# Side-chain changes in a minibinder against a Bacteroidota flavodoxin domain-containing protein

Target sequence: MKAAIFYTGKFGSTKKYAYWINERTNFPVFDLKKERPDPSDYDLLILGSSIISMRPTIKKWLKAHWPAIKNKPVLLFTVSGTEPGHPDLQKWVLNSLSAEILDRVHYVPLRGRLRLEELPWWLRSMMKFAARVEKDPDVKKRMSEGFDYMDKTGVEPILDWIDDTIEKEHLEVGEPQLAW

Starting binder sequence: QTIIELLFEIIQVAEERGDQEILELAFEFIADLDEVKRDGGGEGEAEIFDEEEREDAKEFLEDFLERLQQ

Structure prediction before any mutation:
């Protein structure tokens, strides 16, 4: 079984989570902004995305490559300032991705970090545009001031899913399973 | 559609709505673009942005314009 981690994001948080998973798995990590890996080469895919303006940054890549990976185990984690239990988070992802994609991926929402001074100048300007039309005052404040909700333990559900998926793959390919 | 063309559409919508804050943000962005061009000694969006940055910025502005028109 070949597995890999594919990520895109502008805030650094998605990259950090991707490498925290790499530390525990040794799966190769691909920055989709700088590399053009072939996702069809892998049997298990971990996708990492930021959410900017209610949209996952991986949307274009995922839609383009979905036919090649739709029948494989795929986990999508998103990184945002929004609480994982917030009722609108799943709606935002559903509105951006099709119901087919969201129903087939294992979705894990994570919280990230935004340091405005670390952004490219054009992206800081975009955050100002987004903040202007934001109606939720907590979200508006986070966009305007930044935040840090990074949590390394957030990868544990991802690691659990990886272990469970690898175990299931062994059963599905007829490998002997020792009684425990 | 170029980043500049998208910014002018945003300006037009903001003027129609009377949203001075969006107008100021759009003009500031245009001024920043002009400043970067002068520092780089070139013209056009290709000299300000690499291909991926340009697509990201366009996509963001397209989404913003769509939201602004709702």
């Amino acid at each position: 079984m070949k597995a890999a981690i594919f990520y895109t994001g502008k805030f650094g948080s998605t990259k950090k989570y991707a490498y925290w998973i790499n530390e525990r798995t040794n799966f190769p990590v691909f920055d989709l902004k700088k590399e053009r890996p072939d996702p069809s080469d892998y049997d298990l895919l971990i996708l990492g995305s930021s959410i900017i303006s209610m949209r996952p940054t991986i949307k274009k890549w995922l839609k383009a490559h979905w036919p090649a990976i739709k029948n494989k185990p795929v986990l999508l984690f998103t990184v945002s300032g929004t609480e994982p239990g917030h009722p609108d988070l799943q709606k935002w992802v559903l509105n951006s991705l099709s119901a087919e994609i969201l129903d087939r991926v294992h979705y894990v929402p994570l919280r990230g970090r935004l340091r405005l001074e670390e952004l490219p100048w054009w992206l800081r300007s975009m955050m100002k545009f987004a903040a202007r039309v934001e109606k939720d005052p907590d979200v508006k404040k986070r966009m305007s001031e930044g935040f840090d909700y990074m949590d390394k333990t957030g990868v544990e559900p991802i690691l659990d899913w990886i272990d469970d998926t690898i175990e299931k793959e062994h059963l599905e390919v007829g490998e002997p399973q020792l009684a425990w | 559609q170029t980043i500049i063309e998208l910014l002018f559409e945003i300006i037009q919508v903001a003027e129609e709505r009377g949203d001075q804050e969006i107008l100021e943000l759009a003009f500031e962005f245009i001024a920043d673009l002009d400043e970067v061009k002068r520092d780089g000694g070139g013209e056009g969006e290709a000299e300000i942005f690499d291909e991926e940055e340009r697509e990201d910025a366009k996509e963001f502005l397209e989404d913003f314009l769509e939201r602004l028109q709702q």

The site centers on a helical stretch of the target that presents hydrophobic W121, W122, M126, F129 and V133, with I52 nearby and basic K10, K33, R55, K60 and R132 around the edges. The 70-residue binder meets it mainly through helices 2 and 3. All structures and binding effects described here are computed, and none is measured. Each trial is compared with the template, the best design up to that point.

## 1. F64E

F64E decreases predicted affinity and is discarded. In binder helix 3, F64 rests against target F129 and V133, whereas the glutamate hydrogen-bonds to target S53 and touches A130. The new bond probably cannot repay the cost of putting a charge beside a hydrophobic patch.

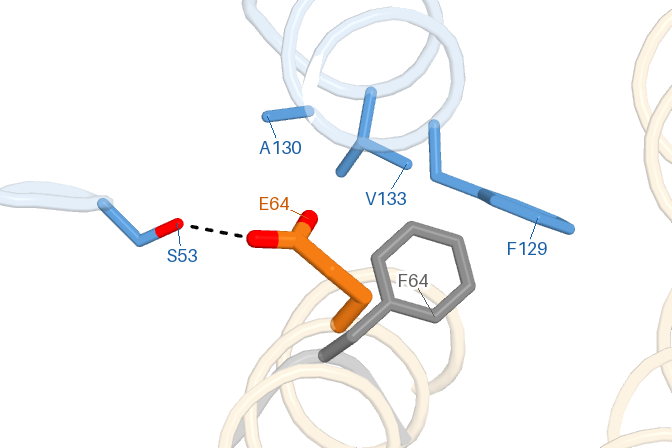
F64E beside target S53, F129, A130 and V133, with the old side chain gray, the new one orange and target residues blue. In every panel, a dashed line is a polar contact in that particular model; the discussion ignores those that don't recur across predictions.

## 2. L25I+A26F

With L25I+A26F, computed binding goes down sharply, and no reliable complex is predicted. Both helix 2 residues contact target F129 in the template, and L25 also meets target K128. Phenylalanine may overfill the space that alanine occupies, but isoleucine's different branching could also contribute.

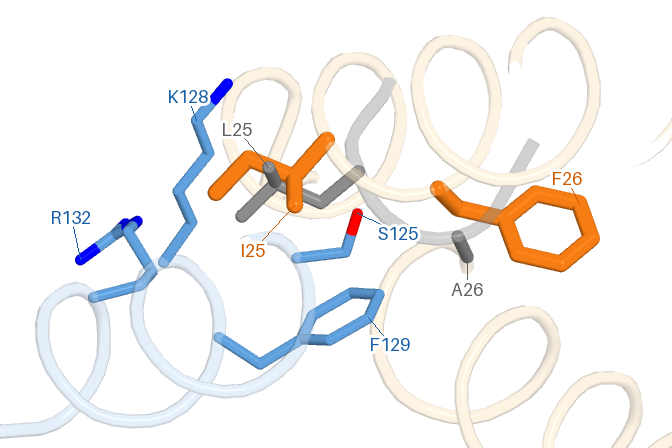
L25I+A26F with target S125, K128, F129 and R132.

## 3. F29L+F64Y

F29L+F64Y is a much poorer predicted binder, whose placement on the target is uncertain. The template's F29, in helix 2, spans target W121, W122, S125 and M126. Leucine offers less surface there, while tyrosine at binder position 64 adds a hydroxyl near hydrophobic target residues. Either could be responsible.

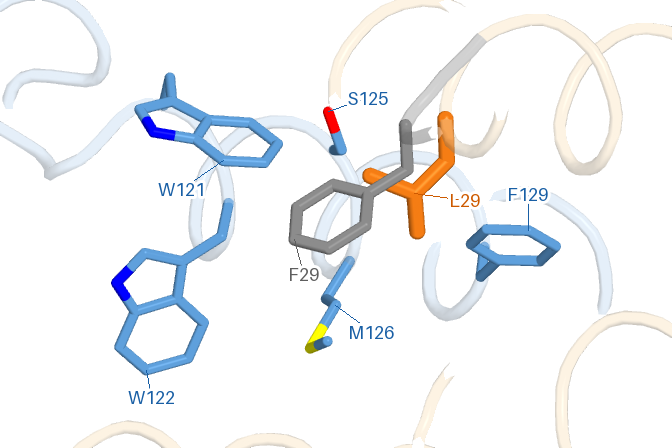
F29L with target W121, W122, S125, M126 and F129.

## 4. I10V+E53D

Predicted affinity increases with I10V+E53D, which becomes the template. In binder helix 3, D53 keeps the glutamate's contact with target W122 and adds salt bridges to target K10 and K33. Binder F49 also reaches target W121. Position 10, in helix 1, only grazes target F129 before and after, so the shorter acid is the likelier contributor, although it is not tested alone.

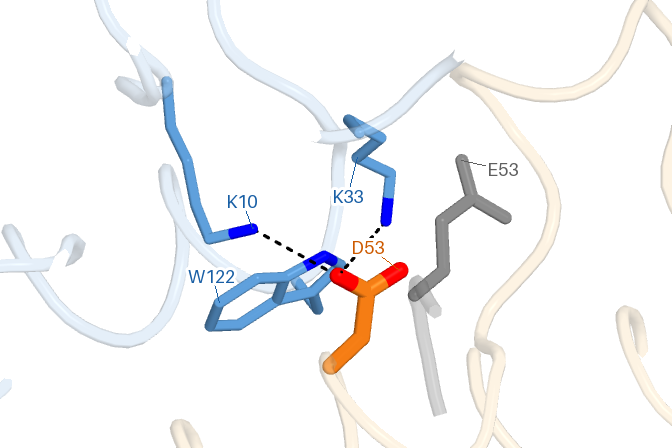
E53D with target K10, K33 and W122.

## 5. E21Q+D32Y

E21Q+D32Y gives a predicted loss and is set aside. Both mutations remove negative charge from helix 2. Q21 still touches target R132, but a hydrogen bond replaces the salt bridge. Y32 contacts target W121, as aspartate does, while binder V36 loses that tryptophan. The salt bridge from binder E59 to target R55 also disappears. Weaker charge pairing and crowding at W121 are both plausible causes.

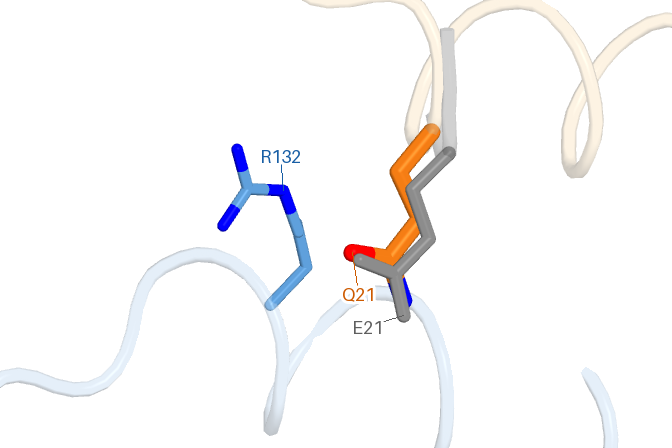
E21Q with target R132.

## 6. D53Q+F60M

D53Q+F60M leaves computed binding about the same, so the template stays. Q53 retains target W122 but gives up the lysine salt bridges, while binder D56 picks up target K33. In helix 3, M60 keeps target I52 and M126 and trades S53 and A130 for K10 and L123. These rearrangements may offset one another.

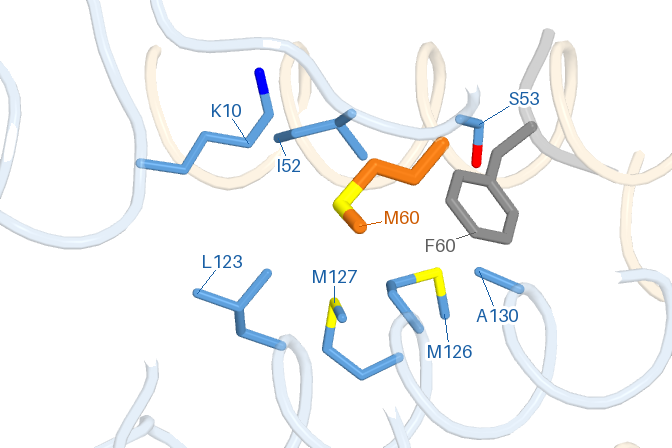
F60M with target K10, I52, S53, L123, M126, M127 and A130.

## 7. L25T+E47R

Predicted affinity is essentially unchanged by L25T+E47R, and neither mutation is kept. Threonine preserves leucine's contacts with target K128 and F129. Binder I22 gains target F129, and binder E28 forms a salt bridge to target K128, perhaps compensating for the smaller side chain. Loop position 47 goes from no persistent contact to merely brushing target W121.

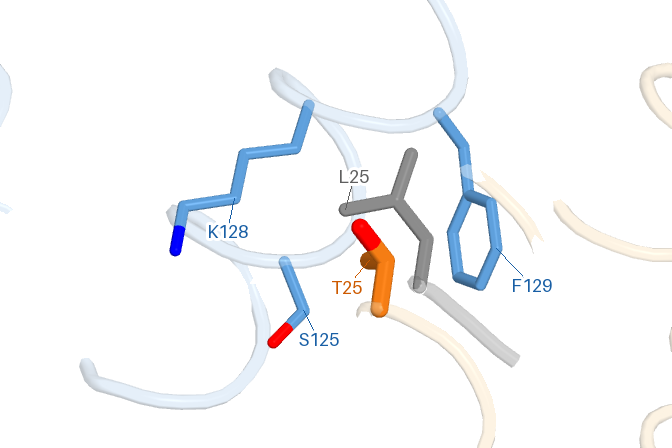
L25T with target S125, K128 and F129.

## 8. L25K+D53M

L25K+D53M produces a large predicted loss, with no dependable binding geometry. It places a positive charge near target K128 and removes the acid that pairs with target K10 and K33. Both could disfavor this basic surface, though the result with Q53 suggests that losing the acid is tolerable in some contexts.

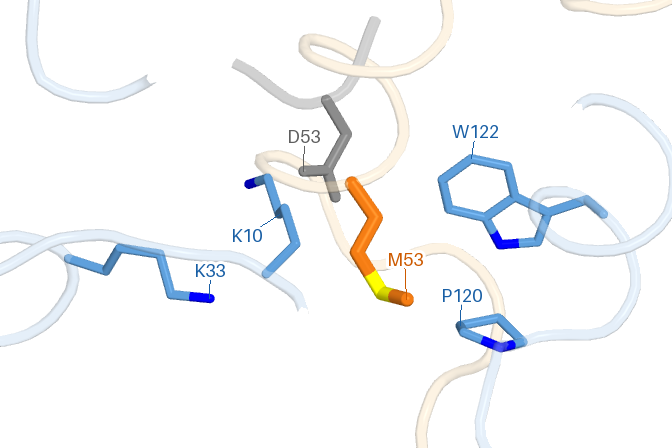
D53M with target K10, K33, P120 and W122.

## 9. D19E

Computed binding goes down with D19E, which is not retained. D19, in the binder loop before helix 2, forms a salt bridge to target R132, but glutamate makes no lasting target contact. The bridge from binder E59 to target R55 is lost too. Since charge is conserved, side-chain length probably matters here.

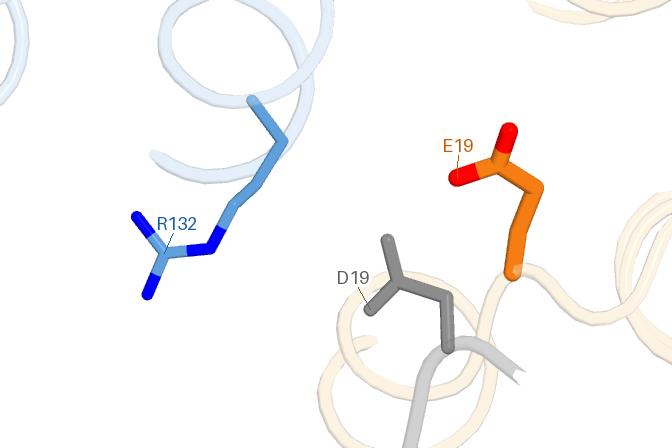
D19E with target R132.

## 10. D56I+F64V

D56I+F64V is a better predicted binder and becomes the template. In helix 3, I56 gives up the salt bridge to target K10 but lies against that lysine, W122 and now I52. This largely nonpolar setting plausibly suits isoleucine, with binder D53 still available to pair with the lysine. V64 keeps target F129 and V133 despite its smaller size. Binder I22 gains target F129 and binder F60 gains target L123, suggesting a closer fit that cannot be assigned to either mutation alone.

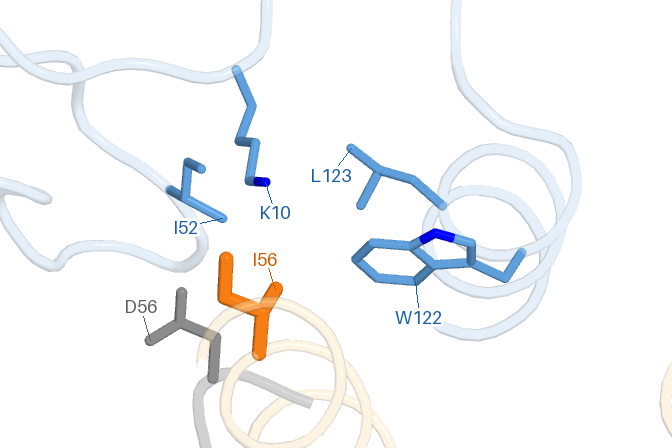
D56I with target K10, I52, W122 and L123.

## 11. D32L+D53L

Predicted affinity decreases greatly with D32L+D53L, and the complex cannot be modelled with confidence. In the template, D32 lies against target W121, and D53 touches W122 while bridging target K10 and K33. Leucine might suit the tryptophans, but it cannot pair with lysine, and D53 may matter more now that position 56 is uncharged.

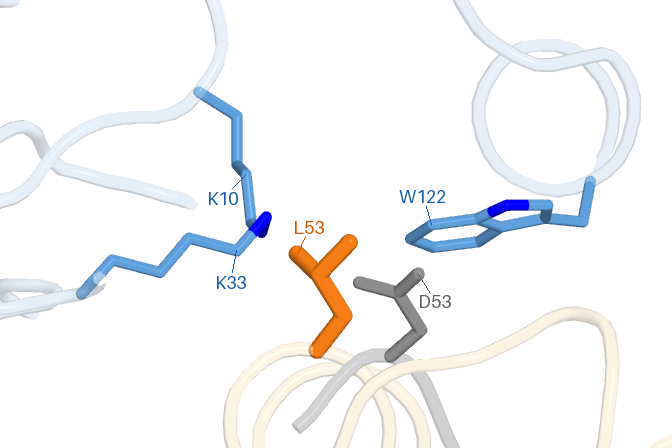
D53L with target K10, K33 and W122.

## 12. F29V+D53L

F29V+D53L is also a far poorer predicted binder, with no trustworthy placement. Besides removing the acid at binder position 53, it replaces the ring spanning target W121, W122, S125 and M126 with a small branched group. Lost packing and lost charge pairing cannot be separated.

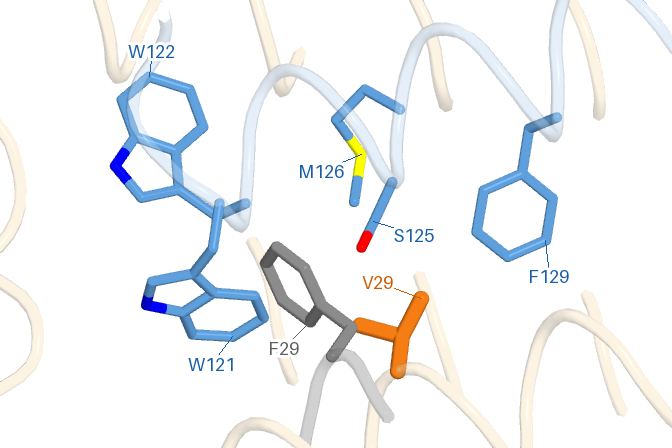
F29V with target W121, W122, S125, M126 and F129.

## 13. D50E+V64I

D50E+V64I makes no appreciable difference to computed binding and is not adopted. Loop residue D50 forms a salt bridge to target K33, which glutamate only skims. I64 keeps target F129 but loses V133, and binder L61 loses target F129. The contacts do not explain why these losses are tolerated.

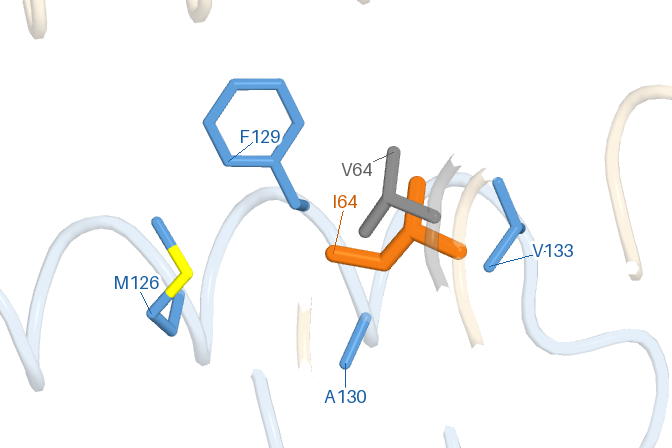
V64I with target M126, F129, A130 and V133.

## 14. E59N

E59N brings a predicted gain and is carried forward. In the current template, E59 of helix 3 has only marginal contact with target R55, whereas the shorter, neutral asparagine settles against it. Binder R67 also gains a hydrogen bond to the backbone of target V133. A snug contact appears more useful here than an unpaired acid.

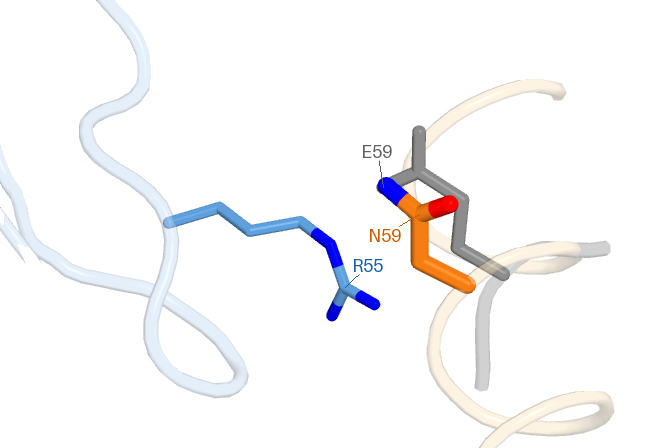
E59N with target R55.

## 15. E52D+I56F

With E52D+I56F, predicted affinity decreases, and the template stands. Binder position 52, in helix 3, shifts its faint contacts from target T8, K33 and T57 to K10 and K60. F56 keeps target I52 and W122 but exchanges K10 for L123, which binder F60 loses. Binder R67 loses its backbone hydrogen bond, although binder E55 gains a salt bridge to target K60. The larger ring may displace neighboring side chains, but E52D could contribute.

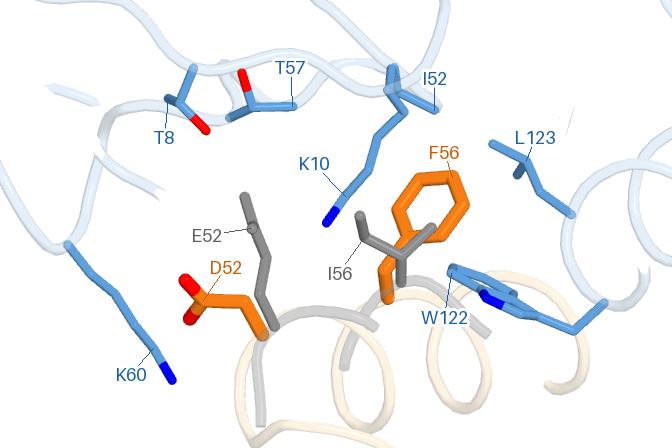
E52D+I56F with target T8, K10, I52, T57, K60, W122 and L123.

## 16. F29Y+D63A

Computed binding goes down with F29Y+D63A, so neither mutation is kept. Y29 retains target W121 and M126 but loses W122 and S125, and binder F49 loses target W121. In helix 3, alanine removes D63's hydrogen bond to target S53 and salt bridge to target R55, leaving only a faint touch on the serine. Both changes plausibly contribute.

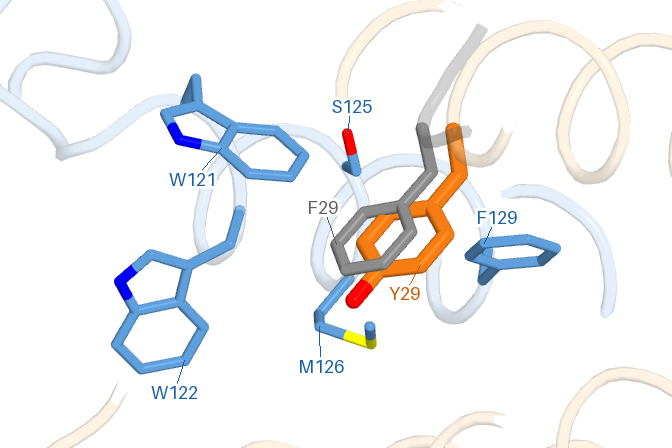
F29Y with target W121, W122, S125, M126 and F129.

## The resulting design and the target's preferences

The best design, from trial 14, carries I10V+E53D+D56I+E59N+F64V. It is a much better predicted binder than the starting design, with a confidently modelled interface.

Final binder sequence: QTIIELLFEVIQVAEERGDQEILELAFEFIADLDEVKRDGGGEGEAEIFDEEDREIAKNFLEDVLERLQQ

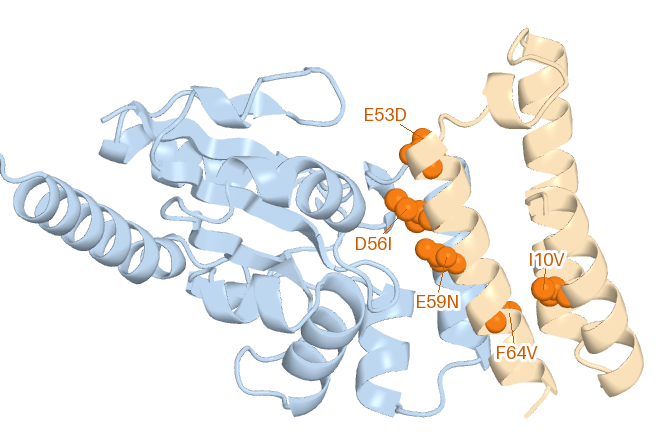
The whole final complex, with the target pale blue, the binder pale orange and side chains that differ from the start as orange spheres.

The predictions favor a well-fitted hydrophobic center. Binder F29 covers target W121, W122 and M126, and every design that replaces it fares worse, though always with a second mutation. Binder F60 spans target I52 and the helical face around M126, with methionine tolerated in one pairing. Branched aliphatic residues suit binder position 56, beside target I52 and W122, and position 64, beside target F129.

Around this center, the predictions favor acids that actually reach their partners: binder D19 and E21 for target R132, D53 for target K10 and K33, and D63 for target R55. Neutral asparagine is preferred to glutamate at binder position 59.

The clearest changes to avoid in the binder are glutamates at positions 19 and 64. Paired mutations also caution against bulky rings at 26 and 56, lysine at 25, and leucine or methionine at 53.